# Nanobody mutations against a plasmid stabilization protein

Target, a Methylococcaceae plasmid stabilization protein or one domain of it: MTKPVRVRPLADTEIDALADYIARDNPHAALRFLEATQQTFDRIREQPGIGSRRYAHLPMLSGLRFWPVEGFEKHLVFYLERENHIDVLRVLHSARNVPMILLNEE

Starting nanobody, numbered sequentially: QVQLQESGGGLVQAGGSLRLSCAGSGRIISRSGVAWFRQAPGKEREFVSSIGKRGGRTVYRDSVKGRFTIARDNAANAVYLQMNSLKPEDTAVYYCAAWPFSEGRKYWGQGTQVTVSS

Structure prediction before any mutation:
């Protein structure tokens, strides 16, 4: 039985902002991004262990994994597997300073 | 039960106006970006307009820019599409869709018919 996905408010805001940014150039791509993000959450729910642990060595980020939005490889979904759910913490563009952003929760 | 419901469609002469509404149960509209799509008989469903969850960054299909305006009303838990200067080519069933990512679901309305006569 797969665990439900819970999306934190900041991640939800980030998805919305990314979709709006994409839509300024290509409205259809923004819709595909939203659909792909949902599909990526489904993939993670089915196999929580697929995500990279590149940042999990940092004390405040223990257990952190990430996986790219399928078809939008520069957009990364950061998540933790909790006891009863998958906790989606952030959705970020990979060109940003990811370690700095993850350690600054605002 | 339907989670989103469109209304405001109908028959109008070319050059006329209609306002479509997309209303949702619960707080689905206030938690979602919303988009309008349309589908004419025998054609693919096509994007019309979208609005972000917080109301900014509206987007329009090129063929409707300047004629259609999307807006949200948080108090009414609704999104509107104001359609002015309507043309026969705007004839279609119009659908709204919402993405409340906190729920992990996408929602569609059942559609409302817009018919523009010359």

The structures and binding effects described here, however plausible, are computed predictions rather than measurements.

## R54->V + F101->D + K106->R

The starting nanobody, the first baseline, has no reliable pose, so its R54 (CDR2), F101 and K106 (CDR3) have no known partners. What follows from removing a positive charge, making an aromatic site acidic and exchanging one base for another?

Result: The variant underperforms in silico and is dropped. It also lacks a reliable pose, so contacts cannot explain why.

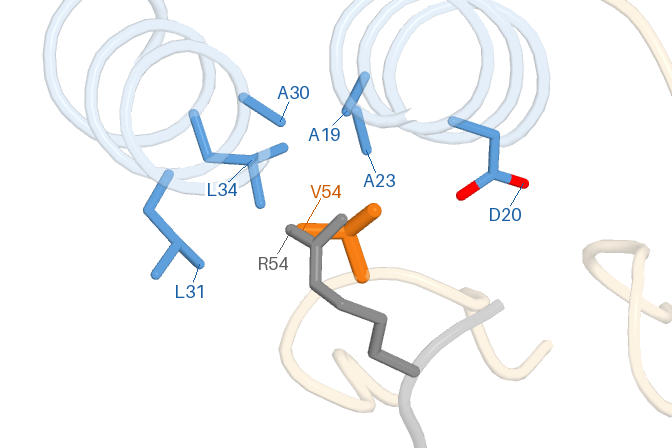
R54->V near target A19, D20 and A23, with the old side chain gray, the new one orange and target residues blue. These views use one predicted model apiece and draw its polar contacts as dashes; only those that persist from model to model count as bonds in the text.

## V59->I + G104->N

Binder V59 (CDR2) and G104 (CDR3) likewise have no assignable contacts. Does enlarging both help?

Result: The model rates binding more likely, and this becomes the baseline. A pose emerges, with I59 against target P27 and L31, and N104 against target V5 and F41. The added surface may anchor both loops, though neither mutation is tested alone.

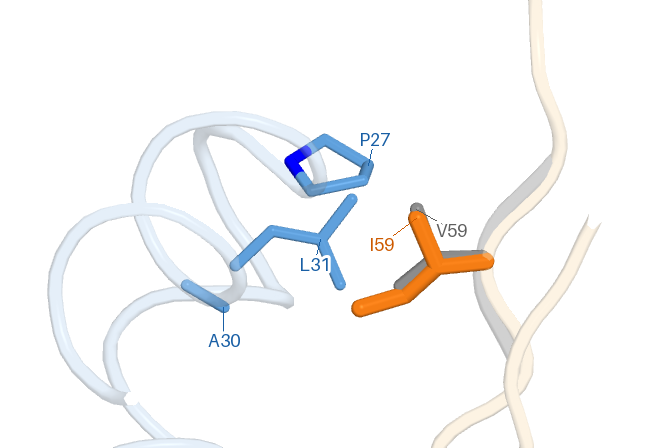
V59->I with target P27, A30 and L31.

## I59->F + F101->V

Binder I59 rests on target P27 and L31, while binder F101 covers target I15, L34, T37, Q38 and F41. How does growing one and shrinking the other fare?

Result: Binding is far less likely, by the model, and the baseline stays. No dependable pose remains. Crowding at 59 or lost packing at 101 could be responsible.

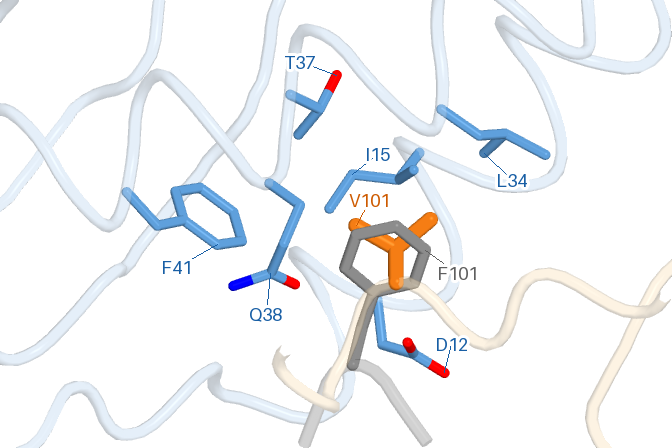
F101->V with target I15, L34 and F41.

## G33->N + P100->L

Neither binder G33 (CDR1) nor P100 (CDR3) consistently touches the target. Does replacing them matter?

Result: This variant outperforms by a wide margin in silico and becomes the baseline. N33 hydrogen-bonds to target D16 and lies against L34. Binder W99 and N104 gain hydrogen bonds to target E35 and Q38, respectively, although binder R57 loses one to the target's D16 backbone. L100 makes no lasting contact, so any contribution probably comes through loop shape.

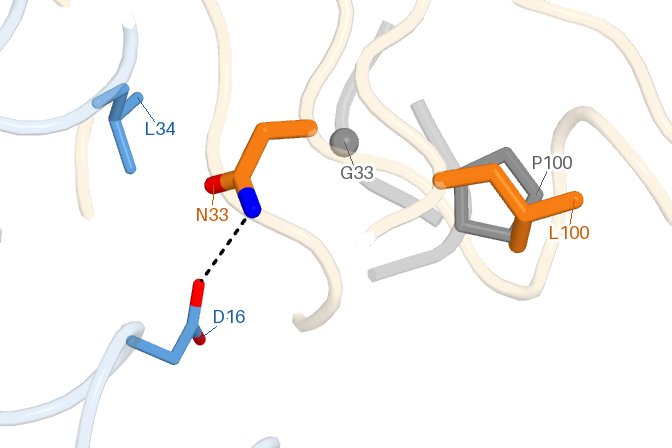
G33->N + P100->L with target D16 and L34.

## N33->I + G52->T + K106->S

Binder N33 contacts target D16 and L34, binder G52 grazes D16, and binder K106 forms a salt bridge with target E35. What happens when all three change?

Result: Predicted binding falls sharply, and the mutations are discarded. The pose becomes unreliable. Isoleucine cannot replace the amide's hydrogen bond, serine lacks charge, and threonine may crowd position 52; any could contribute.

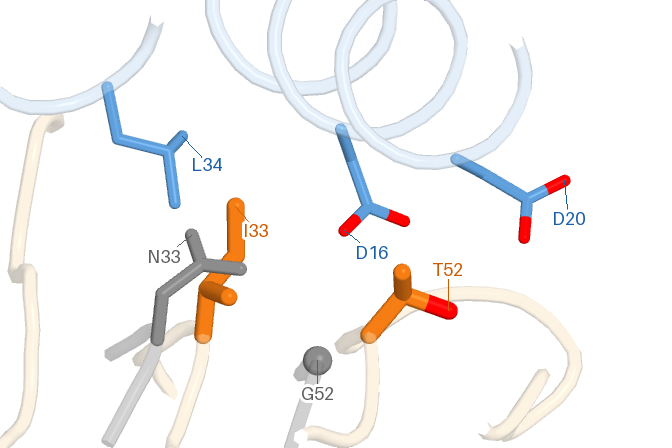
N33->I + G52->T with target D16, D20 and L34.

## R57->M + F101->Q + E103->W

Binder R57 (CDR2) forms salt bridges with target D16 and D20 and lies along A19 and A23. Binder F101 covers the target patch around I15, and binder E103 brushes target V5. Can the interface accommodate this polarity swap?

Result: The variant roughly ties in silico, so the baseline stands. M57 still touches target A19 and A23, Q101 hydrogen-bonds to target D12 and D16, and W103 meets target R6. Binder S102 also pairs its backbone with target strand residue V7. These gains may offset the lost salt bridges and aromatic packing.

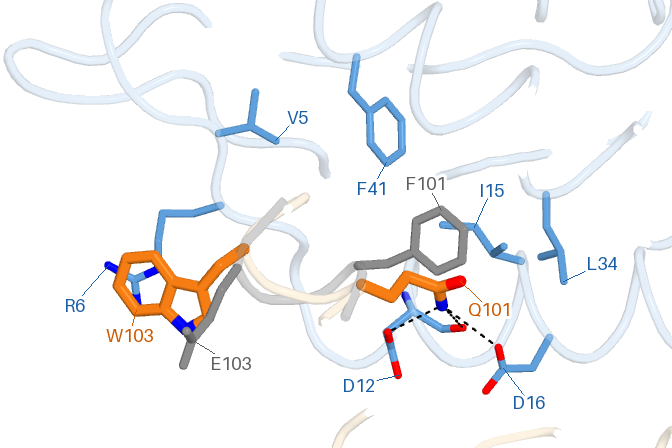
F101->Q + E103->W with target R6, D12, I15 and D16.

## R57->W + E103->W

Binder R57 pairs with target D16 and D20, while binder E103 scarcely reaches target V5. Do tryptophans suit these sites?

Result: By the model, binding is less likely, and neither mutation is kept. W57 hydrogen-bonds to target D20 and touches A23 and L34, while W103 adds little. Binder R54 picks up D20, but binder W99 and K106 lose their bonds to target E35, which may explain the decline.

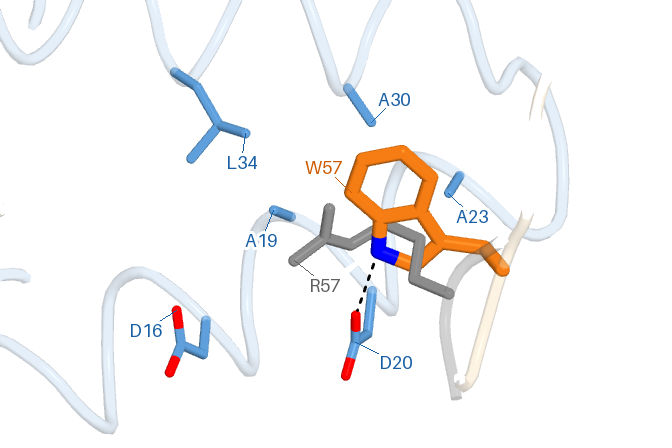
R57->W with target D20, A23 and L34.

## R57->M + F101->G

Binder R57 engages the target's aspartates, and binder F101 spans target I15 through F41. What if methionine at 57 accompanies no side chain at 101?

Result: The variant underperforms in silico, leaving the baseline unchanged. M57 touches target A19 and L34, but G101 only skims target V7 and D12. Since M57 also appears in the tied variant, emptying position 101 is a plausible cause, although that variant carries W103 too.

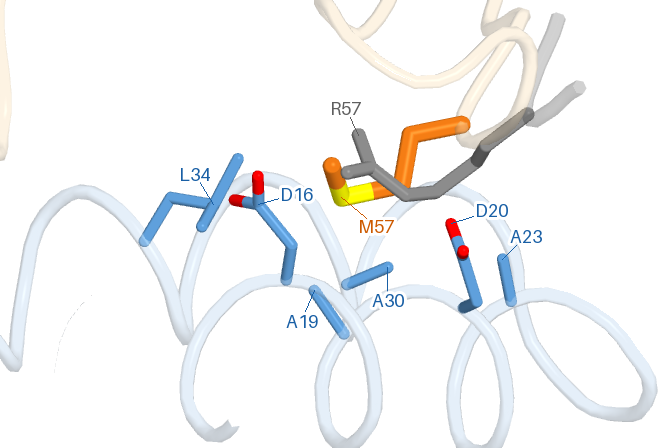
R57->M with target D16, A19, D20 and L34.

## K53->Y + R57->H + R105->T

Binder K53 (CDR2) makes a salt bridge with target D12, binder R57 does so with D16 and D20, and binder R105 (CDR3) grazes target Q38. How do largely neutral replacements compare?

Result: The model finds binding much less likely, and the variant is set aside. Y53 and H57 hydrogen-bond to target D16 and D20, respectively, while T105 stays marginal. Neutral contacts probably compensate poorly for so much lost charge opposite an acidic helix.

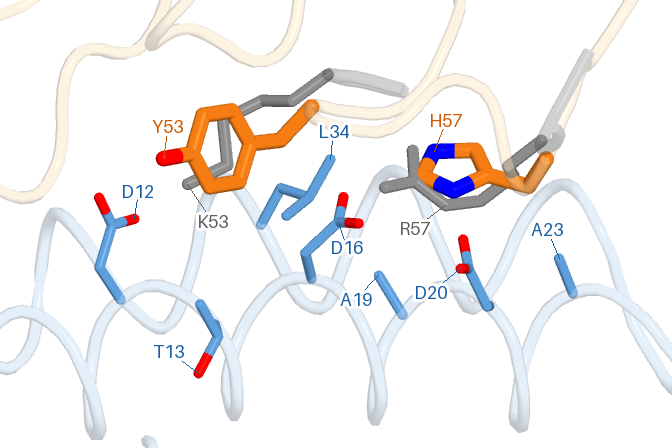
K53->Y + R57->H with target D12, D16 and D20.

## G52->H + K53->L

Binder G52 and K53 both sit by target D16, with K53 also pairing with target D12. Does this stretch accept bulk and hydrophobicity?

Result: The variant falls far behind in silico and is dropped. No trustworthy pose survives. Leucine cannot pair with aspartate, and histidine may not fit where glycine does.

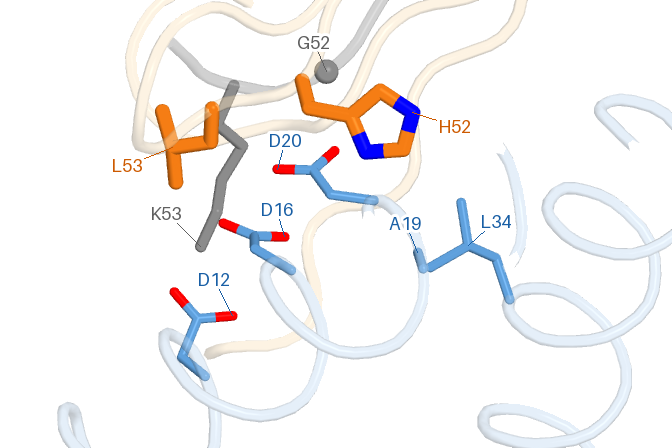
G52->H + K53->L with target D12 and D16.

## N33->F + W99->F

Binder N33 hydrogen-bonds to target D16. Binder W99 (CDR3) lies on target L31 and L34 and hydrogen-bonds to E35. Can phenylalanine do either job?

Result: Binding becomes far less likely, by the model, so the baseline holds. F33 touches target L34 and F99 touches E35, but neither side chain can donate a hydrogen bond. Position 99 also loses its leucine contacts, so both polar and nonpolar fit probably suffer.

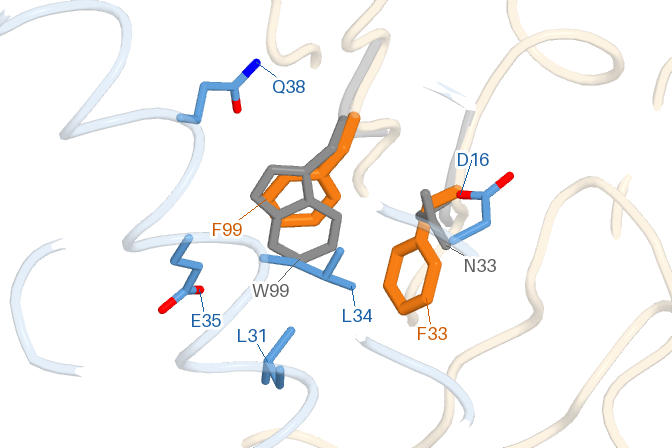
N33->F + W99->F with target D16, L31, L34 and E35.

## E103->Y + N104->R + R105->S

Binder N104 touches target V5 and hydrogen-bonds to Q38 and D42, while its neighbors E103 and R105 have only glancing contacts. What does rewriting this CDR3 segment do?

Result: It underperforms heavily in silico and is not retained. The pose is uncertain. Arginine might complement target D42 in charge, yet be too long for asparagine's place.

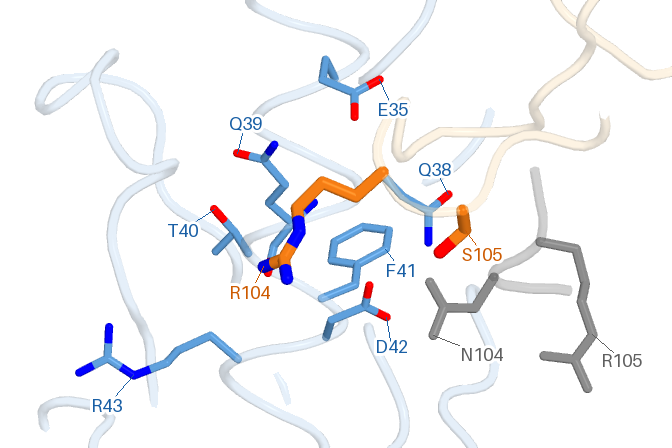
N104->R + R105->S with target Q38, F41 and D42.

## S102->R + N104->L

Binder S102 (CDR3) lightly touches target R6, V7 and D12, and binder N104 bonds to target Q38 and D42. How do arginine and leucine fare here?

Result: The model considers binding much less likely, and the baseline remains. R102 hydrogen-bonds to the target's V7 backbone, while L104 nestles against target V5, F41 and R45. Leucine resembles asparagine in size, so the missing amide is a reasonable suspect, though R102 may share responsibility.

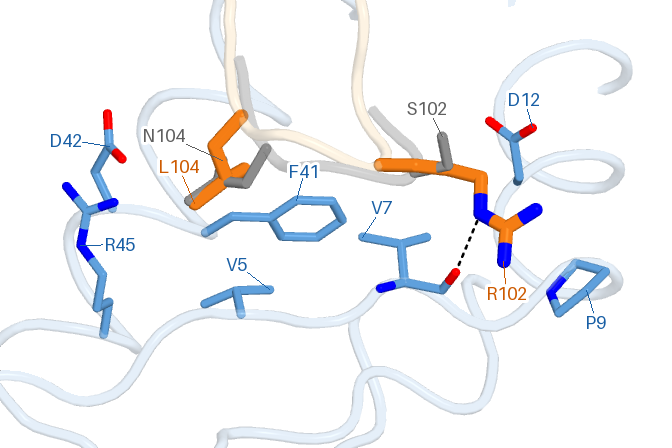
S102->R + N104->L with target V7, F41, D42 and R45.

## R57->K + F101->M + R105->V

Binder R57 pairs with target D16 and D20, binder F101 covers the I15 patch, and binder R105 skims target Q38. What comes of a shorter base, a flexible hydrophobe and a small branched residue?

Result: The variant outperforms in silico and becomes the baseline. M101 retains target I15, L34, T37 and Q38, and V105's backbone hydrogen-bonds to Q38. K57 loses the salt bridges and approaches the target's like-charged R24, but binder R54 gains a bridge to target D12. The contacts do not clearly explain the improvement.

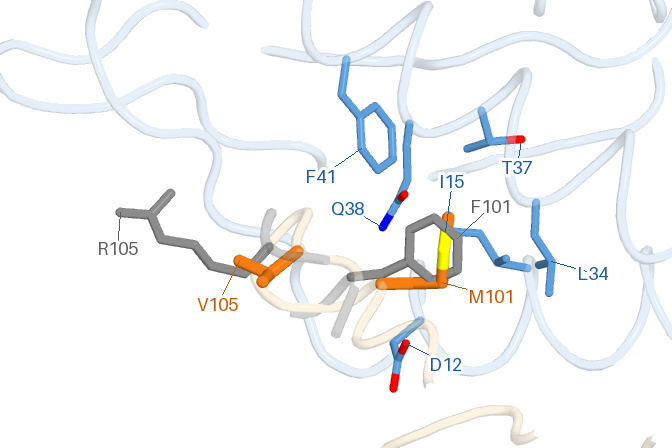
F101->M + R105->V with target I15, L34, T37 and Q38.

## S50->N + K57->R + V105->R

Binder S50 (CDR2) has no persistent partner, binder K57 sits near target R24, and binder V105 bonds to target Q38 through its backbone. What does restoring both arginines alongside a new asparagine do?

Result: Binding is more likely, by the model, and all three carry forward. N50 reaches target L31, R57 regains its bridge to target D20, and R105 keeps the backbone bond. Added packing and better charge placement probably outweigh the salt bridges lost at binder K53 and R54.

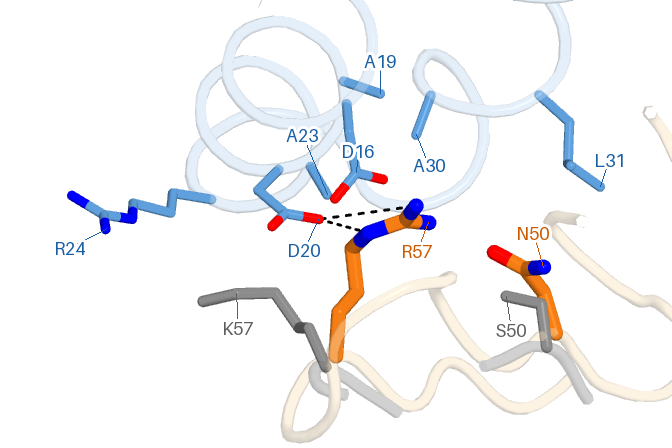
S50->N + K57->R with target D20, A23, R24 and L31.

## N50->S + R54->F + N104->G

Binder N50 touches target L31, binder R54 pairs with target D16, and binder N104 rests on target F41 while bonding to D42. How do two reversions and an aromatic residue fare?

Result: This variant greatly underperforms in silico and is discarded. S50 hardly reaches L31, F54 meets D16 without complementary charge, and G104 offers only backbone bonds to target Q38 and R45. All three changes may contribute.

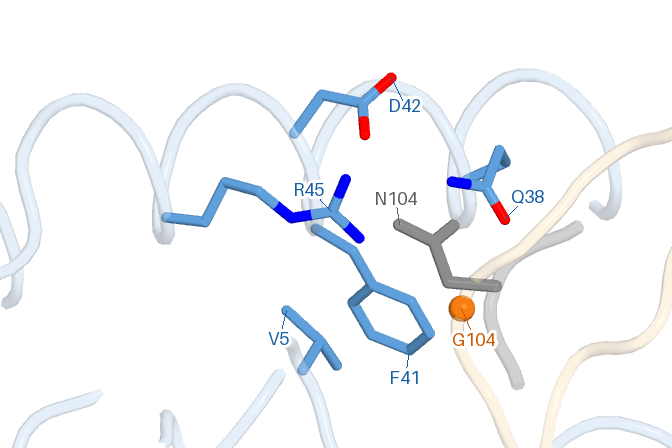
N104->G with target Q38, F41, D42 and R45.

## What the predictions favor

The best design carries G33->N + S50->N + V59->I + P100->L + F101->M + G104->N. It has a confidently modelled interface and far outperforms the start in silico.

Final sequence: QVQLQESGGGLVQAGGSLRLSCAGSGRIISRSNVAWFRQAPGKEREFVSNIGKRGGRTIYRDSVKGRFTIARDNAANAVYLQMNSLKPEDTAVYYCAAWLMSENRKYWGQGTQVTVSS

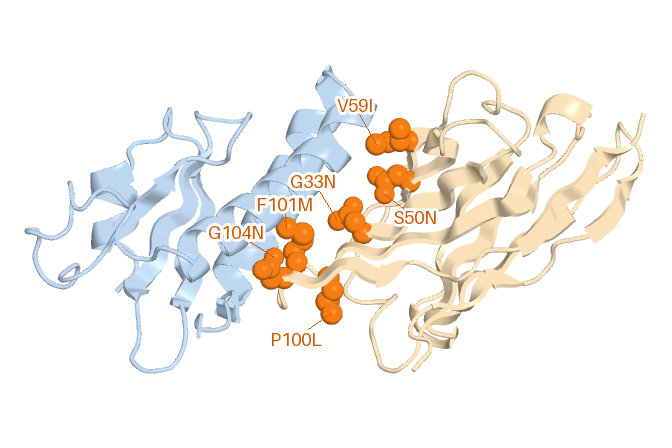
The final complex, with the target pale blue, the binder pale orange and side chains differing from the start as orange spheres.

Because mutations come in groups, individual preferences are inferences. The predictions favor basic residues at binder 53, 54 and 57, facing target D12, D16 and D20, although the bridges from 57 can be traded for other contacts. Binder K106 supplies another positive charge opposite target E35.

The target's nonpolar helical surface suits binder F47 (framework), N50, I59 and W99 around P27, L31 and L34, with W99 also hydrogen-bonding to E35. Binder 101 appears to need a substantial side chain beside target I15: methionine, phenylalanine and glutamine all occur in competitive variants.

The model also favors asparagine at binder 33, against target L34, and at 104, where it combines packing on target F41 with a hydrogen bond to D42. It disfavors variants that replace these amides, enlarge binder G52, shrink position 101 to valine or glycine, or strip several positive charges from CDR2.